# Fitting an antibody to ribosomal protein eL38

This site on eL38, a fungal protein of the large ribosomal subunit, poses a mixed chemical problem. Flexible charged side chains project from a helix beside a proline-bearing loop, so an antibody must cover nonpolar surface while satisfying the polar groups it takes out of water. Every effect on binding described here comes from calculations on modelled structures, not from experiment.

Target sequence: MAREITDIKQFLELTRRADVKTATVKINKKLNKAGKPFRQTKFKVRGSSSLYTLVINDAGKAKKLIQSLPPTLKVNRL

Starting antibody Fv: VH: QVQLVQSGAEVKKPGASVKVSCKAFGYTFTSYVIHWVRQAPGQGLEWVGWIYPPSGYTRYAQKFQGRVTMTRDTSISTAYMELSRLRSDDTAVYYCARLPFGAGGDDDSWGQGTMVTVSS VL: DIQMTQSPSSVSASVGDRVTIACQASQYVSSFLNWYQQRPGKAPQLLIYKASNLYSGVPSRFSGSGSGTDFTLTINSLQPEDFATYYCQQAFLFPFTFGGGTKLEIK

Computed backbone of the complex, before any changes:
Amino acid sequence: MAREITDIKQFLELTRRADVKTATVKINKKLNKAGKPFRQTKFKVRGSSSLYTLVINDAGKAKKLIQSLPPTLKVNRL
Amino acid sequence: QVQLVQSGAEVKKPGASVKVSCKAFGYTFTSYVIHWVRQAPGQGLEWVGWIYPPSGYTRYAQKFQGRVTMTRDTSISTAYMELSRLRSDDTAVYYCARLPFGAGGDDDSWGQGTMVTVSS
Amino acid sequence: DIQMTQSPSSVSASVGDRVTIACQASQYVSSFLNWYQQRPGKAPQLLIYKASNLYSGVPSRFSGSGSGTDFTLTINSLQPEDFATYYCQQAFLFPFTFGGGTKLEIK
């Protein structure tokens, strides 16, 4: 089952679950409404029954989230 | 029993560097994060950073970024913390520790502490 | 950084008393809050992890509660060996900051 999470705090809680072993981080270059580039970071974690996705458009918040991930979590950067 | 044994006290001058070692016993060194925490005389605890021994992956509190380097040697189950460009306000006891961190490991073990004194 | 504010900064109590120590996070930390005891001249030791879980070997007179931003450590029936400084620490959002400590003194 796939599920989109919009709350960074909820996502961080998921990364602390014992059944969550891996995460994928992908950074995409996007254009905003004014045509200016920004970085979008997608985080994915897989639990025992679900895949959770968080999308962050703020590079600073994405960096802080990466720093807060458990170091035992295997992080695949794409 | 789980035990973390640290190197001995150090006296340094401002501008120097110090490297503190932390040797682990009684558990699988590569299964747990090692945290570094310091305590200035008469003060509270301050988190410095961590290292994950299998990968060598580190994170440092912003205050120490650029001055601290954490490494490890998995063949001898030893973690290291090096702090450069020392100032008098770096005078503290430096602890290595296994601390609870949300996923999996809820055990606790602290080294005995290493006093680092920085004086001119 | 998340500031962890402990109150009171010190407390004086008698053996047998019930003592309550508060810890407040400046931002949400879920239940990822730990409590430590530090006796004079010793390294800290874990008492409570994940807000309310009693660490192995810790006497049942210690308990923790709270979630989000407001947390409490309670010592029921204070004993002479409980004479120490107590610290909270959040383990949710980098960097994993400690409270300023609460010194517990026996009257």

Numbering is sequential along each chain. Antibody residues are marked heavy or light, and all others belong to the target.

## Variant 1

This variant has isoleucine in place of both heavy Val33 and heavy Trp50, methionine in place of heavy Tyr57, and aspartate in place of light Phe92. The first two rest on Pro71, which the tyrosine grazes. The phenylalanine covers Lys9, Leu12 and Glu13, and its backbone hydrogen-bonds to Arg16.

The predicted loss is large, and no reliable pose emerges. Stripping aromatic surface from both sides of the site may be responsible.

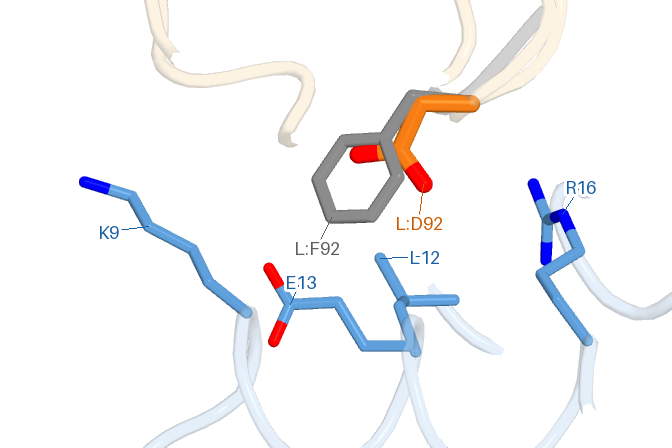
Aspartate in place of light Phe92, overlaid on the earlier pose, with the old side chain gray, the new orange, and target Lys9, Leu12, Glu13 and Arg16 blue. In every panel, a dashed line is a polar contact in that particular model; the text follows the consensus of the predictions, so the two can differ.

## Variant 2

Alanine goes in place of heavy Gly102, which only brushes Arg16. Predicted affinity is essentially unchanged, and the starting design remains the incumbent. The new methyl meets Pro70 and Pro71, but heavy Phe101 leaves both prolines and Leu69, suggesting an even trade.

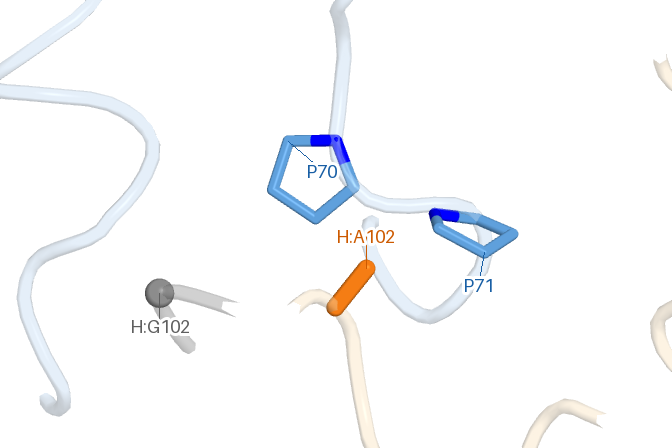
Alanine in place of heavy Gly102 near Pro70 and Pro71, with the old binder overlaid on the new pose.

## Variant 3

Here we have histidine in place of heavy Tyr32, leucine in place of heavy Gly102, glutamate in place of heavy Ala103, and tryptophan in place of light Phe94. The tyrosine has no steady contact, the glycine brushes Arg16, the alanine touches Arg16 and Pro70, and the phenylalanine lies against Gln67 and Ser68.

The modelled interaction gets stronger, and this becomes the incumbent. Heavy Leu102 packs against Arg16, while heavy Glu103 touches Arg17 and forms a backbone-to-backbone hydrogen bond with Arg16. Light Trp94 and heavy Arg59 hydrogen-bond to the Gln67 backbone; heavy His32 stays out of contact. Better enclosure of Arg16 plausibly helps, though no substitution can be credited alone.

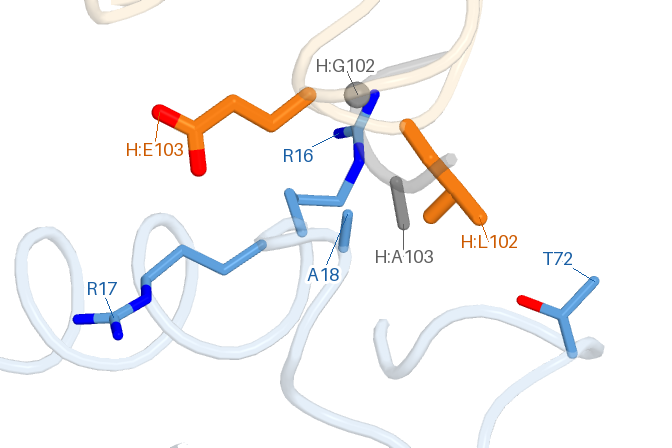
Leucine and glutamate in place of heavy Gly102 and Ala103 near Arg16, Arg17 and Ala18, with the old binder overlaid on the new pose.

## Variant 4

Glutamate goes in place of heavy Phe101, which spans Arg16, Pro70 and Pro71. Predicted affinity is lower. The backbone hydrogen bond to Arg16 survives, but the packing disappears. A carboxylate apparently cannot stand in for the ring, even near an arginine.

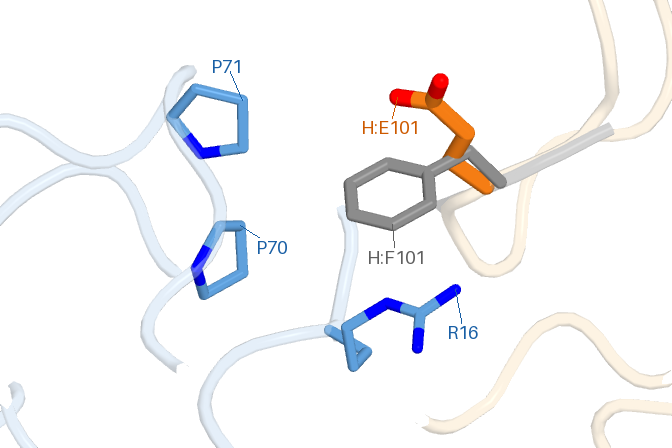
Glutamate in place of heavy Phe101, with Arg16, Pro70 and Pro71.

## Variant 5

The substitutions are arginine in place of light Tyr28, which touches Lys9 and hydrogen-bonds to Glu13, and isoleucine in place of light Phe92, which covers Leu12 and Glu13.

The predicted effect is strongly negative. The arginine scarcely reaches Lys9, and the isoleucine keeps Leu12 and the backbone bond to Arg16, but neither engages Glu13. The aromatic rings probably fit this helix face better.

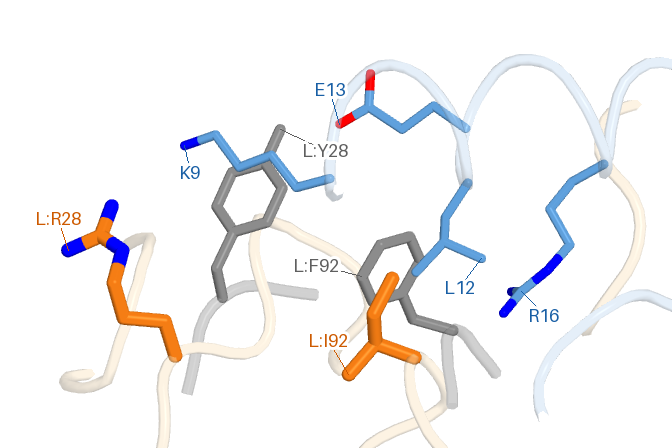
Arginine and isoleucine in place of light Tyr28 and Phe92, with Lys9, Leu12, Glu13 and Arg16.

## Variant 6

This variant puts leucine in place of heavy Tyr52, arginine in place of light Ser30, glutamine in place of light Phe92, and serine in place of light Trp94. In order, the old residues contact Pro71 and Thr72, Glu13, Leu12 and Glu13, and the Gln67 backbone.

Predicted affinity is far lower. Without a dependable pose, I can only suspect that too many anchoring contacts change together.

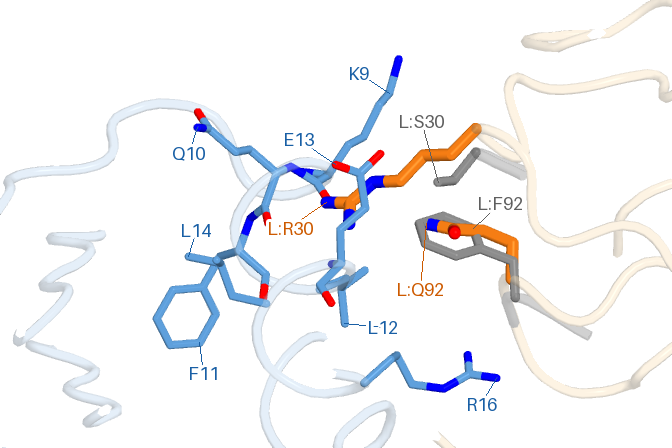
Arginine and glutamine in place of light Ser30 and Phe92, overlaid on the earlier pose near Lys9, Leu12, Glu13 and Arg16.

## Variant 7

Glutamine goes in place of heavy Val33, methionine in place of heavy Tyr52, asparagine in place of heavy Phe101, and aspartate in place of light Phe32. The valine grazes Pro71 and Thr72, where the tyrosine packs. Heavy Phe101 bridges Arg16 and the prolines, and light Phe32 covers Glu13 and Arg16.

The modelled interaction gets much weaker, with no trustworthy pose. Losing three rings is a likely cause, perhaps compounded by negative charge near Glu13.

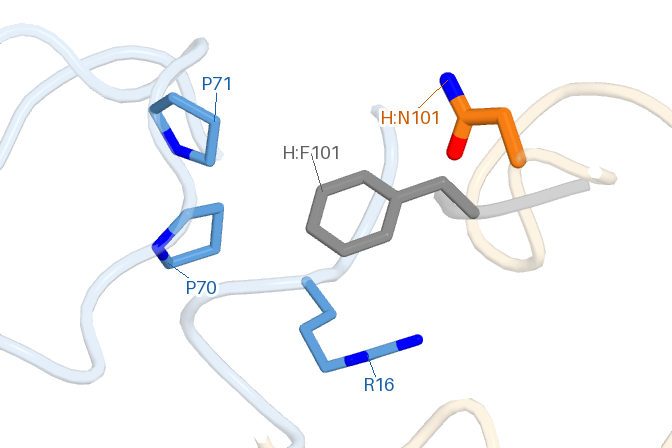
Asparagine in place of heavy Phe101, with Arg16, Pro70 and Pro71.

## Variant 8

Lysine goes in place of heavy Ser31, which has no lasting target contact. The predicted effect is neutral, and variant 3 remains the incumbent. Heavy Phe101 slips off Pro70, and the lysine finds no partner, presumably leaving its charge in solvent.

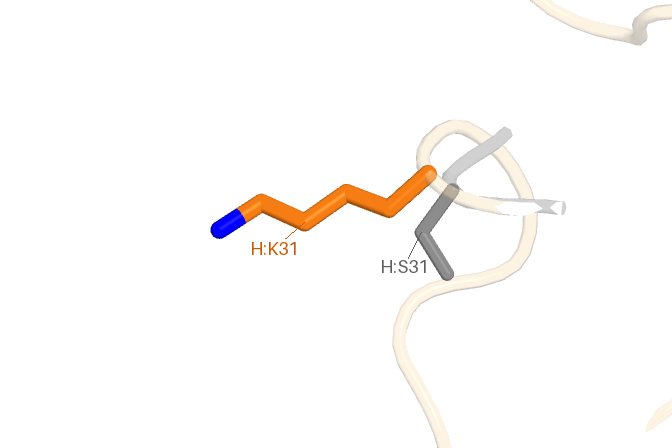
Lysine in place of heavy Ser31, with no target residue close enough to draw.

## Variant 9

This one combines lysine in place of heavy Tyr57, glycine in place of heavy Leu102, glycine in place of light Ala91, and phenylalanine in place of light Trp94. The tyrosine rests on Pro71 and the leucine on Arg16; the alanine backbone hydrogen-bonds to Arg16, and the tryptophan to Gln67.

The result is a predicted loss. All four positions lose or loosen their contacts, so the cost may be shared. Phenylalanine, for instance, lacks tryptophan's ring NH donor.

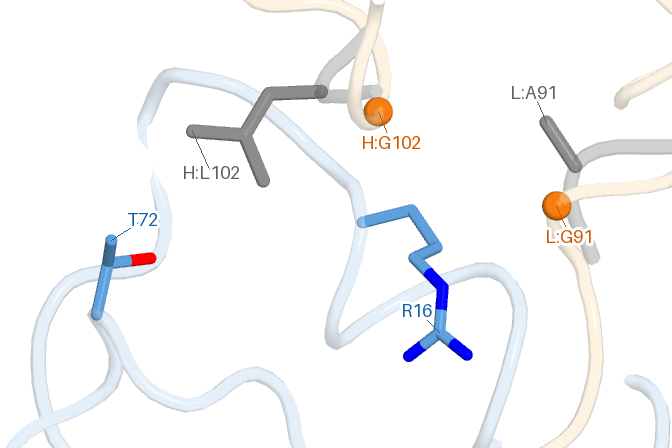
Glycine in place of both heavy Leu102 and light Ala91, with Arg16 and Thr72.

## Variant 10

Tryptophan goes in place of heavy Phe101, which covers Arg16 and both prolines, and glycine in place of heavy Glu103, which engages Arg16 and Arg17.

A large predicted loss follows. The tryptophan packs only against Arg16, the glycine makes no steady contact, and heavy Leu102 leaves Arg16. A bulkier ring, a more flexible backbone, or both may unsettle the loop.

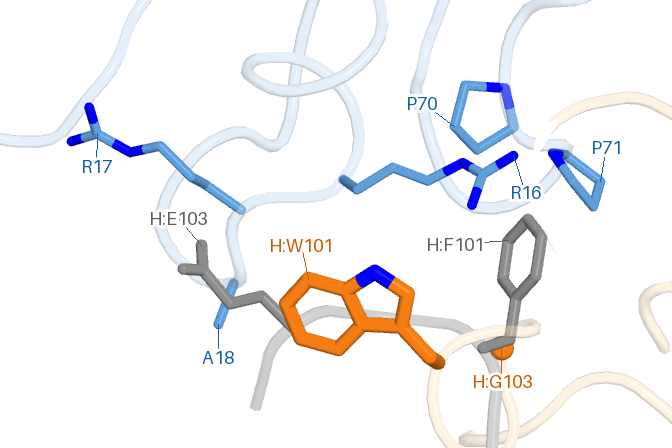
Tryptophan and glycine in place of heavy Phe101 and Glu103, with Arg16, Arg17, Pro70 and Pro71.

## Variant 11

Methionine goes in place of heavy Ile34, which lies outside the interface. Predicted affinity holds about level, and the incumbent stays. Methionine makes no steady contact either, consistent with a tolerated hydrophobic exchange.

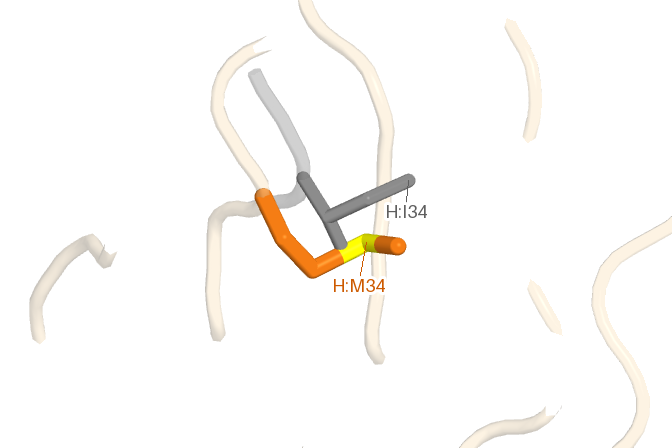
Methionine in place of heavy Ile34, with no target residue in range.

## Variant 12

Here threonine goes in place of heavy Tyr52, tryptophan in place of heavy Leu102, tyrosine in place of heavy Glu103, and glutamate in place of light Phe92. Heavy Tyr52 touches Pro71 and Thr72, the next two hold Arg16, and the phenylalanine covers Leu12 and Glu13.

The predicted effect is sharply negative, and the pose is uncertain. Crowding around Arg16 and repulsion from Glu13 are both possible.

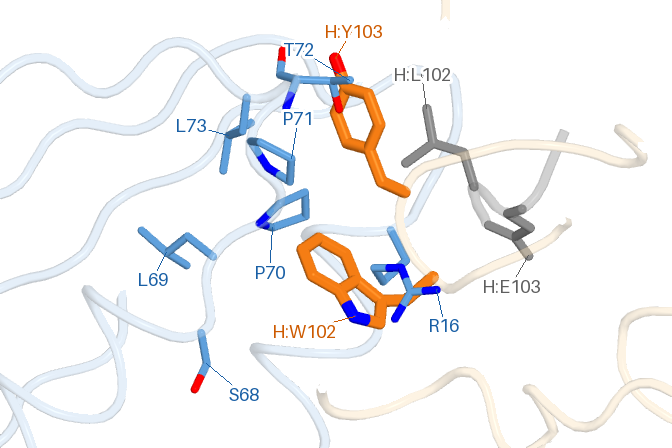
Tryptophan and tyrosine in place of heavy Leu102 and Glu103, overlaid on the earlier pose near Arg16, Pro70, Pro71 and Thr72.

## Variant 13

Isoleucine goes in place of heavy Phe101, the bridge between Arg16 and the prolines, and glutamate in place of light Tyr28, which contacts Lys9 and Glu13.

The modelled interaction gets far weaker. The glutamate forms a salt bridge with Lys9, but the isoleucine only skims Arg16, and light Ser30 loses Glu13. The new ion pair seems unable to repay the lost packing and hydrogen bonds.

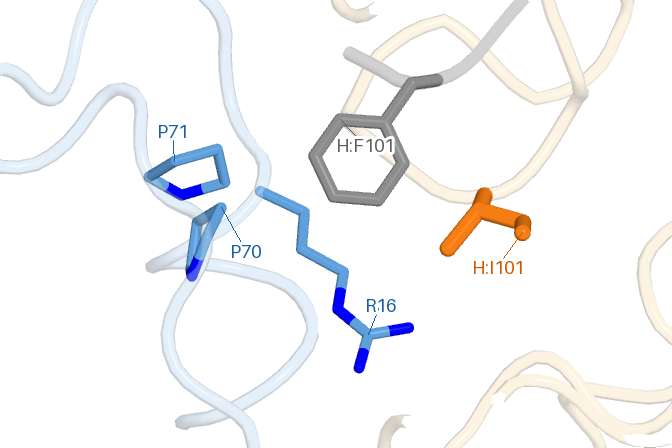
Isoleucine in place of heavy Phe101, with Arg16, Pro70 and Pro71.

## Variant 14

Glutamine goes in place of heavy Gly105, which has no steady target contact. This brings a predicted gain and a new incumbent.

The glutamine also stays clear of the target, but heavy Glu103 now packs against Ala18 and hydrogen-bonds to its backbone, while approaching the like-charged Asp19. The effect looks indirect: replacing a glycine may favor a loop shape that suits the site.

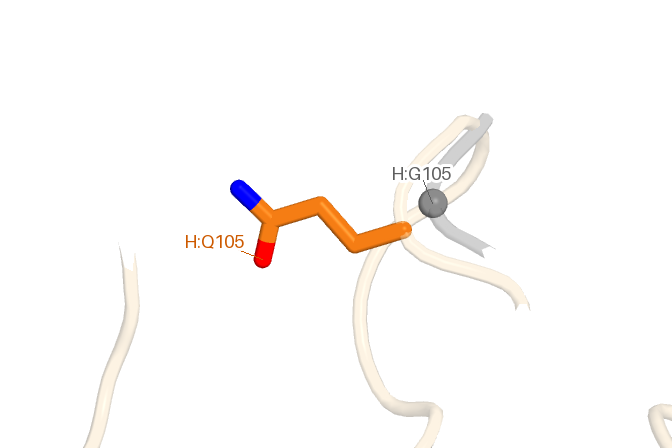
Glutamine in place of heavy Gly105, with no target residue near enough to show.

## Variant 15

Methionine in place of heavy Ile34, outside the interface, is now paired with arginine in place of heavy Tyr57, which rests on Pro71.

Predicted affinity is higher, and both substitutions pass into the incumbent. The arginine hydrogen-bonds to the Pro71 backbone, and heavy Val33 regains its packing on that proline. Since methionine alone was neutral in an earlier background, arginine is the likelier contributor.

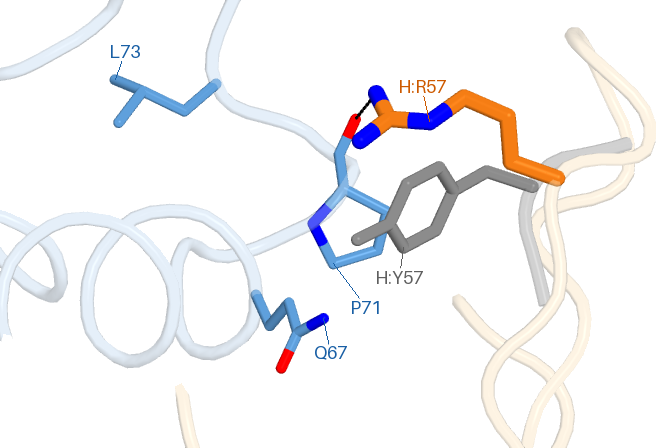
Arginine in place of heavy Tyr57, with Gln67, Pro71 and Leu73.

## Variant 16

This variant has glutamine in place of heavy Arg59, arginine in place of heavy Leu102, proline in place of light Ser30, and tyrosine in place of light Phe32. Heavy Arg59 touches Gln67, and the leucine now spans Arg16, Pro70 and Thr72. The serine hydrogen-bonds to Glu13, and the phenylalanine covers Glu13 and Arg16.

The predicted effect is negative. Heavy Arg102 hydrogen-bonds to Thr72 and the backbones of Thr15, Arg17 and Val20. However, Glu13 loses its bonds to light positions 28 and 30, and heavy Gln59 hardly reaches Gln67. Those losses may outweigh the new bonds.

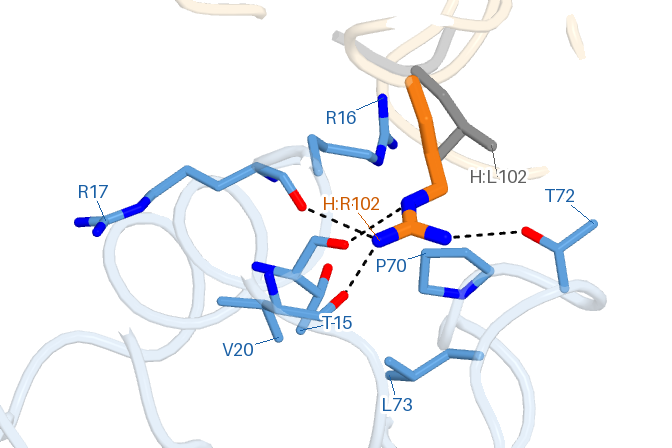
Arginine in place of heavy Leu102, with Thr15, Arg16, Arg17, Val20 and Thr72.

## Variant 17

Serine goes in place of heavy Phe101, which in this incumbent packs only against Arg16. Predicted affinity is much lower. Serine offers a backbone hydrogen bond to Arg16 but no packing, while light Phe32 loses Glu13 and light Phe92 loses Lys9. The ring may therefore also brace the neighboring interface.

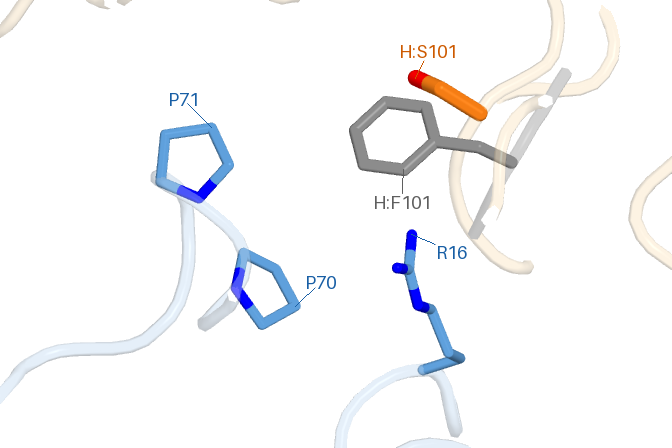
Serine in place of heavy Phe101, with Arg16, Pro70 and Pro71.

## What this target wants

The best design is variant 15, with a confidently modelled interface and a large predicted gain over the start. It carries heavy His32, Met34, Arg57, Leu102, Glu103 and Gln105, together with light Trp94.

Final sequence: VH: QVQLVQSGAEVKKPGASVKVSCKAFGYTFTSHVMHWVRQAPGQGLEWVGWIYPPSGRTRYAQKFQGRVTMTRDTSISTAYMELSRLRSDDTAVYYCARLPFLEGQDDDSWGQGTMVTVSS VL: DIQMTQSPSSVSASVGDRVTIACQASQYVSSFLNWYQQRPGKAPQLLIYKASNLYSGVPSRFSGSGSGTDFTLTINSLQPEDFATYYCQQAFLWPFTFGGGTKLEIK

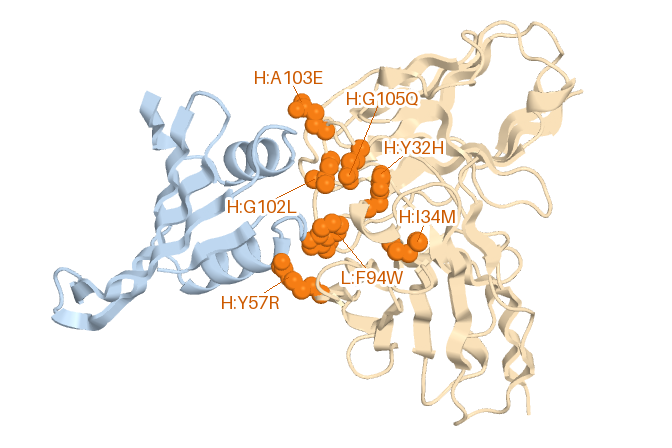
The final complex, with the target pale blue, the binder pale orange, and side chains that differ from the start as orange spheres.

The predictions favor surrounding Arg16 with nonpolar side chains, namely heavy Phe101, heavy Leu102 and light Phe32, while the backbones of heavy Glu103, light Ala91 and light Phe92 supply hydrogen bonds. Phenylalanine at heavy 101 has the firmest support, since every variant replacing it fares worse, including two single substitutions. Nearby, glutamine is favored over glycine at heavy 105.

At Pro71, the models favor packing from heavy Val33, Trp50 and Tyr52, with heavy Arg57 donating a hydrogen bond to the backbone. Light Trp94 does likewise at Gln67, beside heavy Arg59. The helix bearing Lys9, Leu12 and Glu13 appears to prefer rings at light 28 and 92, with the hydroxyls of light Tyr28 and Ser30 available to Glu13, although this evidence comes from combined substitutions.

The predictions argue against trading these rings for small or charged side chains, and against giving up the Glu13 hydrogen bonds for a new salt bridge or extra polar contacts elsewhere.